Side-chain swaps in a minibinder against a SocA-like Panacea domain protein

The starting design was a 65-residue helical minibinder set against an antitoxin SocA-like Panacea domain-containing protein from Caldicellulosiruptor. All structures and outcomes here were predicted by computer, and no binding was measured.

Target sequence: MEKKYRLYLCDNKEDALLVYVIKRWTEMSKIPLGRTIIQKLCYFLKKSGVPFDFNYELYTYGPFSIDLYDKMDELLVDGVIRDQYSGKEKKEKSVYRVTESAEYLIKKYNGYIMNYKETIDRIINKLKEFTPTQLELLSTILYYIKSYQNFYSKLPTQNEVVCGVKEIKKNKFSEDDIKEKYNFIIENIL

Starting binder: MSFRRRKRMYRRARELKRLASPELREEQIARAEEAGAPAAEAFVEYFKALIEGNDAVAEELGIDE

Modelled complex:
């Protein structure tokens, strides 16, 4: 099989895995893959066993990885993905899509990708109908639970999570919404 | 700002955050507990301080989310 491009900056299995995730979201979900969604999706995938080497920290806008932020720019520069609205909208909205050169990477690293395909598809299927704002809340809840468990060696109660996340997020999310999303995390992610 | 310059700034900011020690994080929680705060409140206050620091780093890097 002939290569489409002679020089790839992002020709490795970890990058091909990320490119596969981008492709699968755009195939399975009607919600455009923007900057918020890719961040939260990869956080869930990492916590579900997909071996991303992206360090996540908690920000006002939820869990976010500067490593992934940088990697997305590298994929854009390399031409493996494109931002469908880059240069066409006034600001801040991104819609990521794979390019034809992504097919080369996905085929080359298919054996590695297949190890995680079931997990990737399962997590995307569970998340594909949530808005970016809903994914912010969901990922914040997961981050809180994991961090609490790390510090205290036990799971927090629902009330502890609801109160803690409510205090962190102030008035952005209602108590009822936090409870509902907590239950989703317990039943579907943990 | 150029891609290469922005990437160096991101690398530098990550390096600065990675120099923050786990002992400092644990010390902050211990100090809140010594002041009589319940453990859950100390944990939340730690998270709020961490968010403020991370937001400041993101702002310095020009990350808009």

The binder's third helix made most of the contact. Its Phe43 and Phe47 lay against the target helix bearing Tyr144 and Ser147, while its Ile51, Asn54 and Asp55 followed the target loop from Leu58 to Thr60. The first helix formed salt bridges with target Asp67 and Glu74, the second reached target Phe151, and the tail rested near target Phe64. Every swap below was made in the binder, and each variant was compared with the baseline, the best design up to that point.

Variant 1. With Arg14→Lys and Asn54→His, the modelled interaction got weaker. Arg14, in the first helix, had formed a salt bridge with target Asp67, and Asn54, in the third, had hydrogen-bonded to the backbone of target Leu58. The variant could not be placed reliably, so its contacts were unknown.

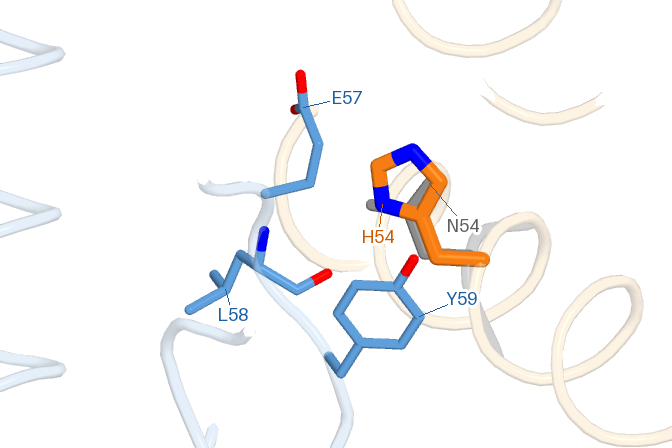
Asn54→His beside target Glu57, Leu58 and Tyr59, with the old side chain gray, the new one orange and the target's residues blue. Each close-up shows one of several predicted models, with close polar atoms joined by dashes; a bond that most other predictions lack is treated as absent in the text.

Variant 2. Phe47→Leu strengthened the modelled interaction and became the baseline. The phenylalanine had touched target Leu58, Tyr143, Tyr144, Ser147 and Ile168; leucine kept Leu58, Tyr144 and Ile168. Binder Lys48 also moved away from the like-charged target Lys170. A smaller hydrophobic side chain probably fitted this largely nonpolar patch better, even with less contact.

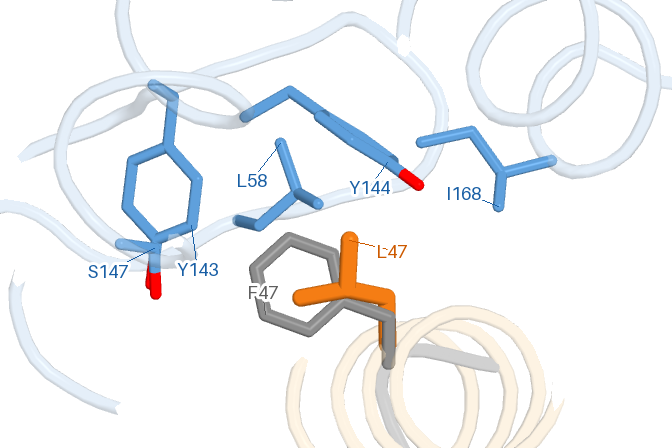
Phe47→Leu among target Leu58, Tyr143, Tyr144, Ser147 and Ile168.

Variant 3. Asn54→His alone made the modelled interaction weaker and was dropped. Histidine kept the hydrogen bond to the target Leu58 backbone, stayed against Tyr59 and added contact with Glu57. Nothing in these contacts explained the decline.

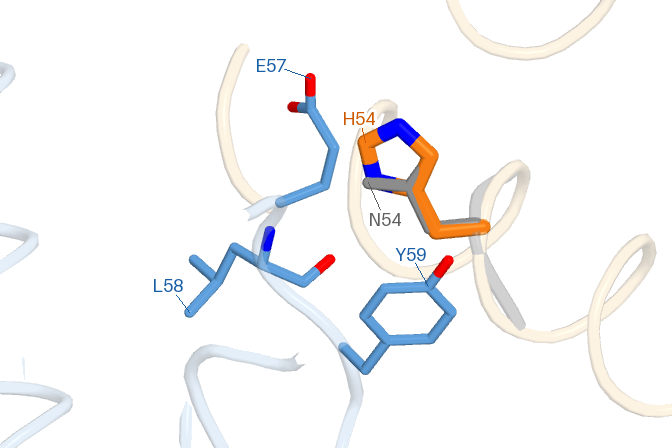
Asn54→His with target Glu57, Leu58 and Tyr59.

Variant 4. Tyr10→Trp with Arg25→Gly left the modelled interaction about the same, and the baseline stood. Tyr10 had lain against target Ile66, Tyr69 and Asp70, whereas tryptophan only grazed Ile66. In the second helix, glycine gave up the arginine's contact with target Phe151. Neither original contact appeared essential in this design.

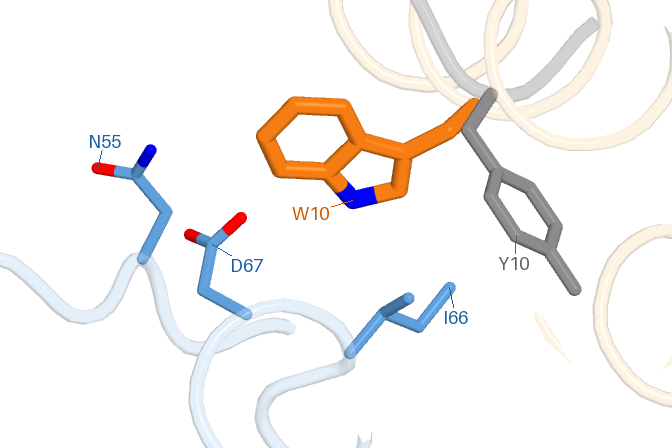
Tyr10→Trp near target Asn55, Ile66 and Asp67, with the old binder laid onto the new pose.

Variant 5. After Leu50→Gln and Glu65→Ile, the modelled interaction got stronger, and both were carried forward. Leu50, in the third helix, had only brushed the target; glutamine hydrogen-bonded to target Tyr143 and the Leu58 backbone. At the tail, isoleucine added target Tyr59 to the glutamate's contacts with Tyr61 and Phe64, plausibly suiting these aromatic rings better than a charge did. Binder Asp64 also gained a salt bridge with target Arg35, and Asn54 a hydrogen bond to target Glu57. The swaps' separate contributions were unknown.

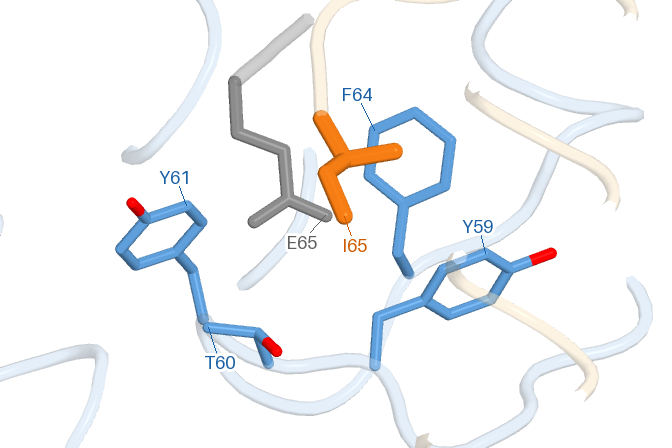
Glu65→Ile beside target Tyr59, Thr60, Tyr61 and Phe64.

Variant 6. Arg6→Phe made little difference to the modelled interaction and was not kept. The arginine, in the first helix, had paired with target Asp73, while phenylalanine found no lasting partner. That salt bridge seemed dispensable, as exposed ones often are.

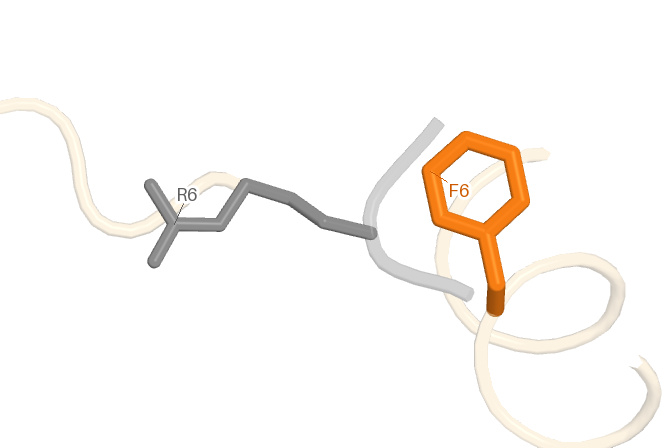
Arg6→Phe, with the old binder laid onto the new pose and no target residue close enough to draw.

Variant 7. With Arg14→Lys and Gln50→Glu, the modelled interaction held roughly level, so neither was retained. Lysine lost the salt bridge to target Asp67. Glutamate, close to glutamine in shape, preserved the hydrogen bonds to target Leu58 and Tyr143, suggesting that either polar side chain could serve there.

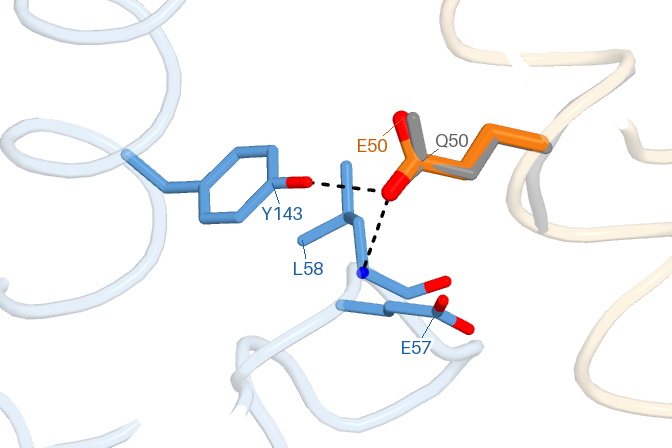
Gln50→Glu with target Glu57, Leu58 and Tyr143.

Variant 8. Lys7→Arg and Ile65→Thr left the modelled interaction essentially unchanged, and the baseline stayed. Lys7 no longer had a regular partner, and arginine only skimmed target Glu74. Threonine, branched like isoleucine but smaller, kept target Tyr59 and Phe64 while losing Tyr61, so the tail apparently tolerated some trimming.

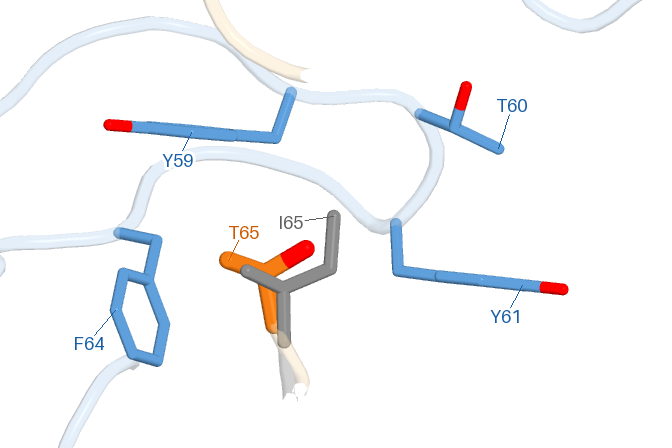
Ile65→Thr beside target Tyr59, Thr60, Tyr61 and Phe64.

Variant 9. Gln28→Tyr, Ile29→Val and Asn54→His together made the modelled interaction stronger, giving a new baseline. In the second helix, position 28 stayed clear of the target, and valine met target Phe151 as isoleucine had. Histidine kept the bond to the target Leu58 backbone but traded the hydrogen bond with Glu57 for simple contact. Binder Arg12 reached target Ile66, while Gln50 lost its hydrogen bonds. The contacts did not account for the gain, and histidine, unfavorable alone in variant 3, could not be credited.

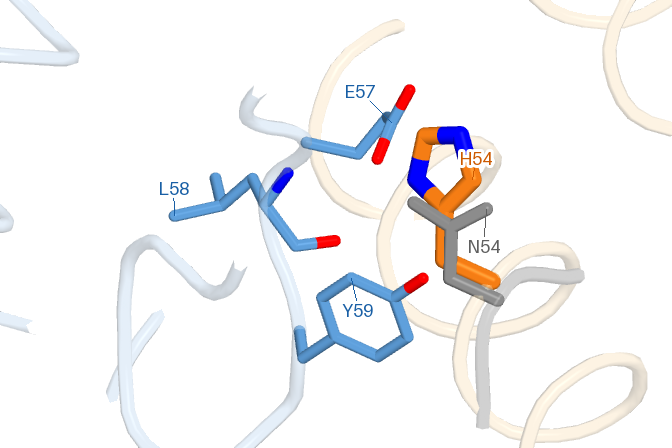
Asn54→His against target Glu57, Leu58 and Tyr59.

Variant 10. Phe43→Gly, Val44→Ser and His54→Thr strengthened the modelled interaction, and all were carried forward. Glycine surrendered the ring's contacts with target Tyr144, Ser147, Tyr148 and Phe151. Serine kept target Glu167 but lost Tyr144, and threonine reproduced the histidine's contacts. Binder Ala39 drew back from target Tyr152, while Arg25 now hydrogen-bonded to target Ser147 and Glu26 reached Phe151. Removing bulk from the third helix may have let the second settle closer.

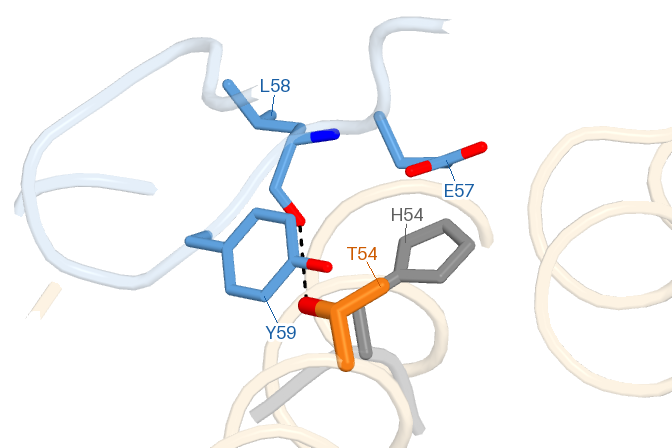
His54→Thr with target Glu57, Leu58 and Tyr59.

Variant 11. With Arg6→Lys, Pro22→Glu and Arg25→Phe, the modelled interaction got much weaker. Arg6 had by now bridged target Asp70 and Glu74; lysine paired with Asp73 instead. Glutamate lost the proline's light touch on target Phe151. Phenylalanine stayed against Phe151 but could not replace the arginine's hydrogen bonds to target Ser147. Those bonds, formed since Arg25 was harmlessly removed in variant 4, may have mattered, though no swap was isolated.

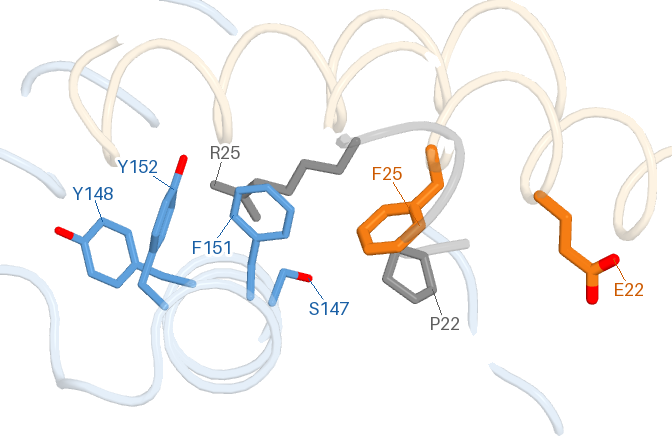
Arg25→Phe and Pro22→Glu near target Ser147, Tyr148, Phe151 and Tyr152.

Variant 12. Pro22→Arg, Thr54→His and Gly62→Glu weakened the modelled interaction greatly. Arginine lost the faint contact with target Phe151, glutamate grazed target Tyr69 as glycine had, and histidine kept the threonine's partners. The binder shifted, however: its Leu16 left target Glu57, and its Gln50 lost the hydrogen bonds to target Leu58 and Tyr143, a possible source of the decline.

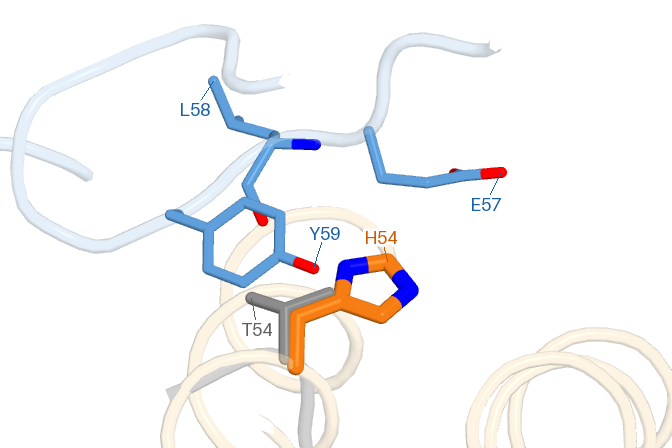
Thr54→His beside target Glu57, Leu58 and Tyr59.

Variant 13. Ala39→Ser, Ser44→Val and Thr54→His gave a far weaker modelled interaction. These third-helix positions had respectively brushed target Tyr152, touched Glu167 and lain along the Glu57 to Tyr59 loop. No dependable placement emerged to show what the new side chains did.

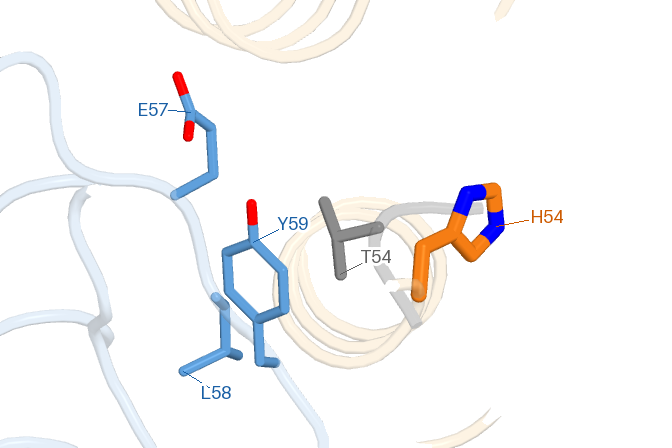
Thr54→His near target Glu57, Leu58 and Tyr59, with the variant laid onto the earlier design's pose.

Variant 14. With only Ser44→Val and Thr54→His, the modelled interaction again got much weaker. Both positions kept their partners, but binder Arg25 lost its side-chain bond to target Ser147, Glu26 left target Phe151, and Leu16 left target Glu57. New backbone hydrogen bonds from binder Ala39 and Gly43 to target Tyr152 evidently did not compensate.

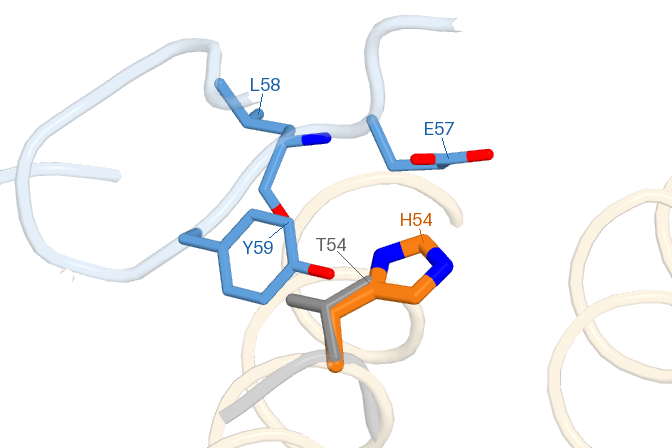
Thr54→His against target Glu57, Leu58 and Tyr59.

Variant 15. Pro22→Arg, Gln50→Leu and Thr54→Tyr sharply weakened the modelled interaction. The binder's position became uncertain, leaving only chemical inference. Leucine could not make the glutamine's side-chain hydrogen bonds, tyrosine might have crowded the target loop around Leu58, and losing proline might have loosened the start of the second helix.

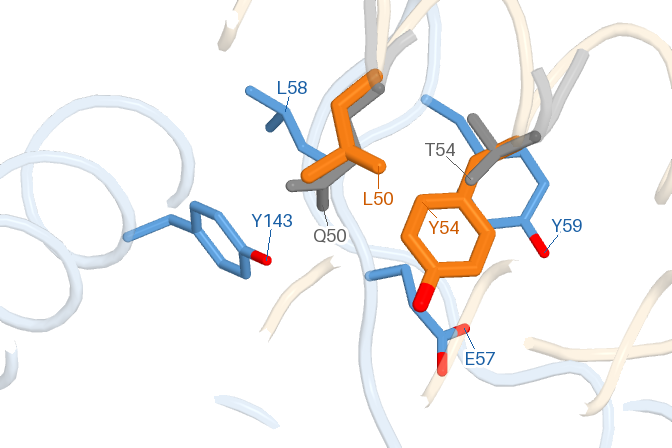
Thr54→Tyr and Gln50→Leu near target Glu57, Leu58, Tyr59 and Tyr143, with the variant laid onto the earlier design's pose.

Variant 16. Thr54→His by itself made the modelled interaction much weaker. Threonine had rested against target Glu57 and Tyr59 and bonded to the Leu58 backbone; with histidine, the binder had no trustworthy placement. This swap could therefore have sufficed for the losses in variants 12 to 14. A compact side chain seemed to suit the site, although variant 9 showed that other surroundings could accommodate histidine.

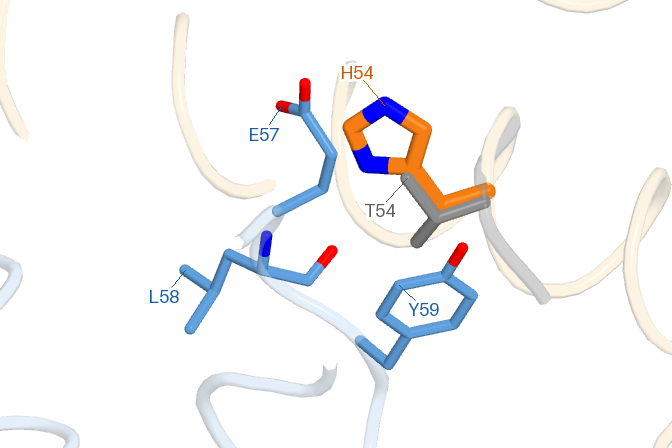
Thr54→His with target Glu57, Leu58 and Tyr59.

The best design overall was variant 10, with a confidently predicted interface and a modelled interaction far stronger than at the start. It carried Gln28→Tyr, Ile29→Val, Phe43→Gly, Val44→Ser, Phe47→Leu, Leu50→Gln, Asn54→Thr and Glu65→Ile.

Final binder: MSFRRRKRMYRRARELKRLASPELREEYVARAEEAGAPAAEAGSEYLKAQIEGTDAVAEELGIDI

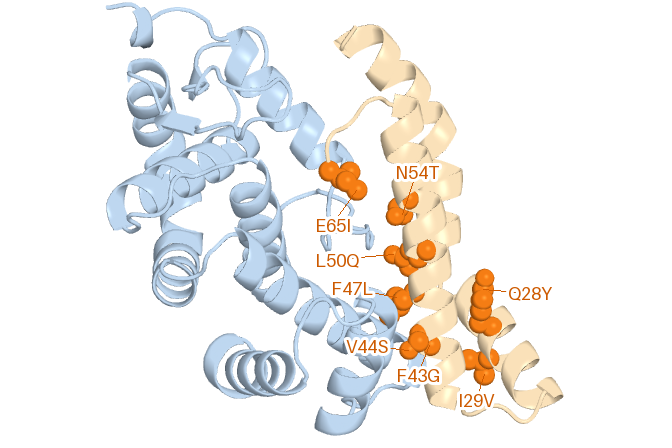
The whole final complex, with the target pale blue, the binder pale orange and side chains that differ from the start as orange spheres.

Against this target, the predictions favored a binder whose third helix followed the Glu57 to Thr60 loop with modestly sized side chains. Single swaps supported leucine over phenylalanine at binder position 47, facing target Leu58, Tyr144 and Ile168, and a compact hydrogen-bonding residue at 54, facing the Leu58 backbone. Binder Ile51 and Asp55 supplied nonpolar contact and hydrogen bonds along the same loop, but were never varied.

Combined swaps pointed less firmly to glutamine or glutamate at binder position 50 for target Tyr143 and Leu58, small residues at 43 and 44, arginine at 25 for target Ser147, and isoleucine or threonine at 65 for target Tyr59 and Phe64. Individual first-helix salt bridges seemed less important. The predictions argued mainly against a ring at position 54, and against assuming that a larger side chain with more contacts would bind more tightly.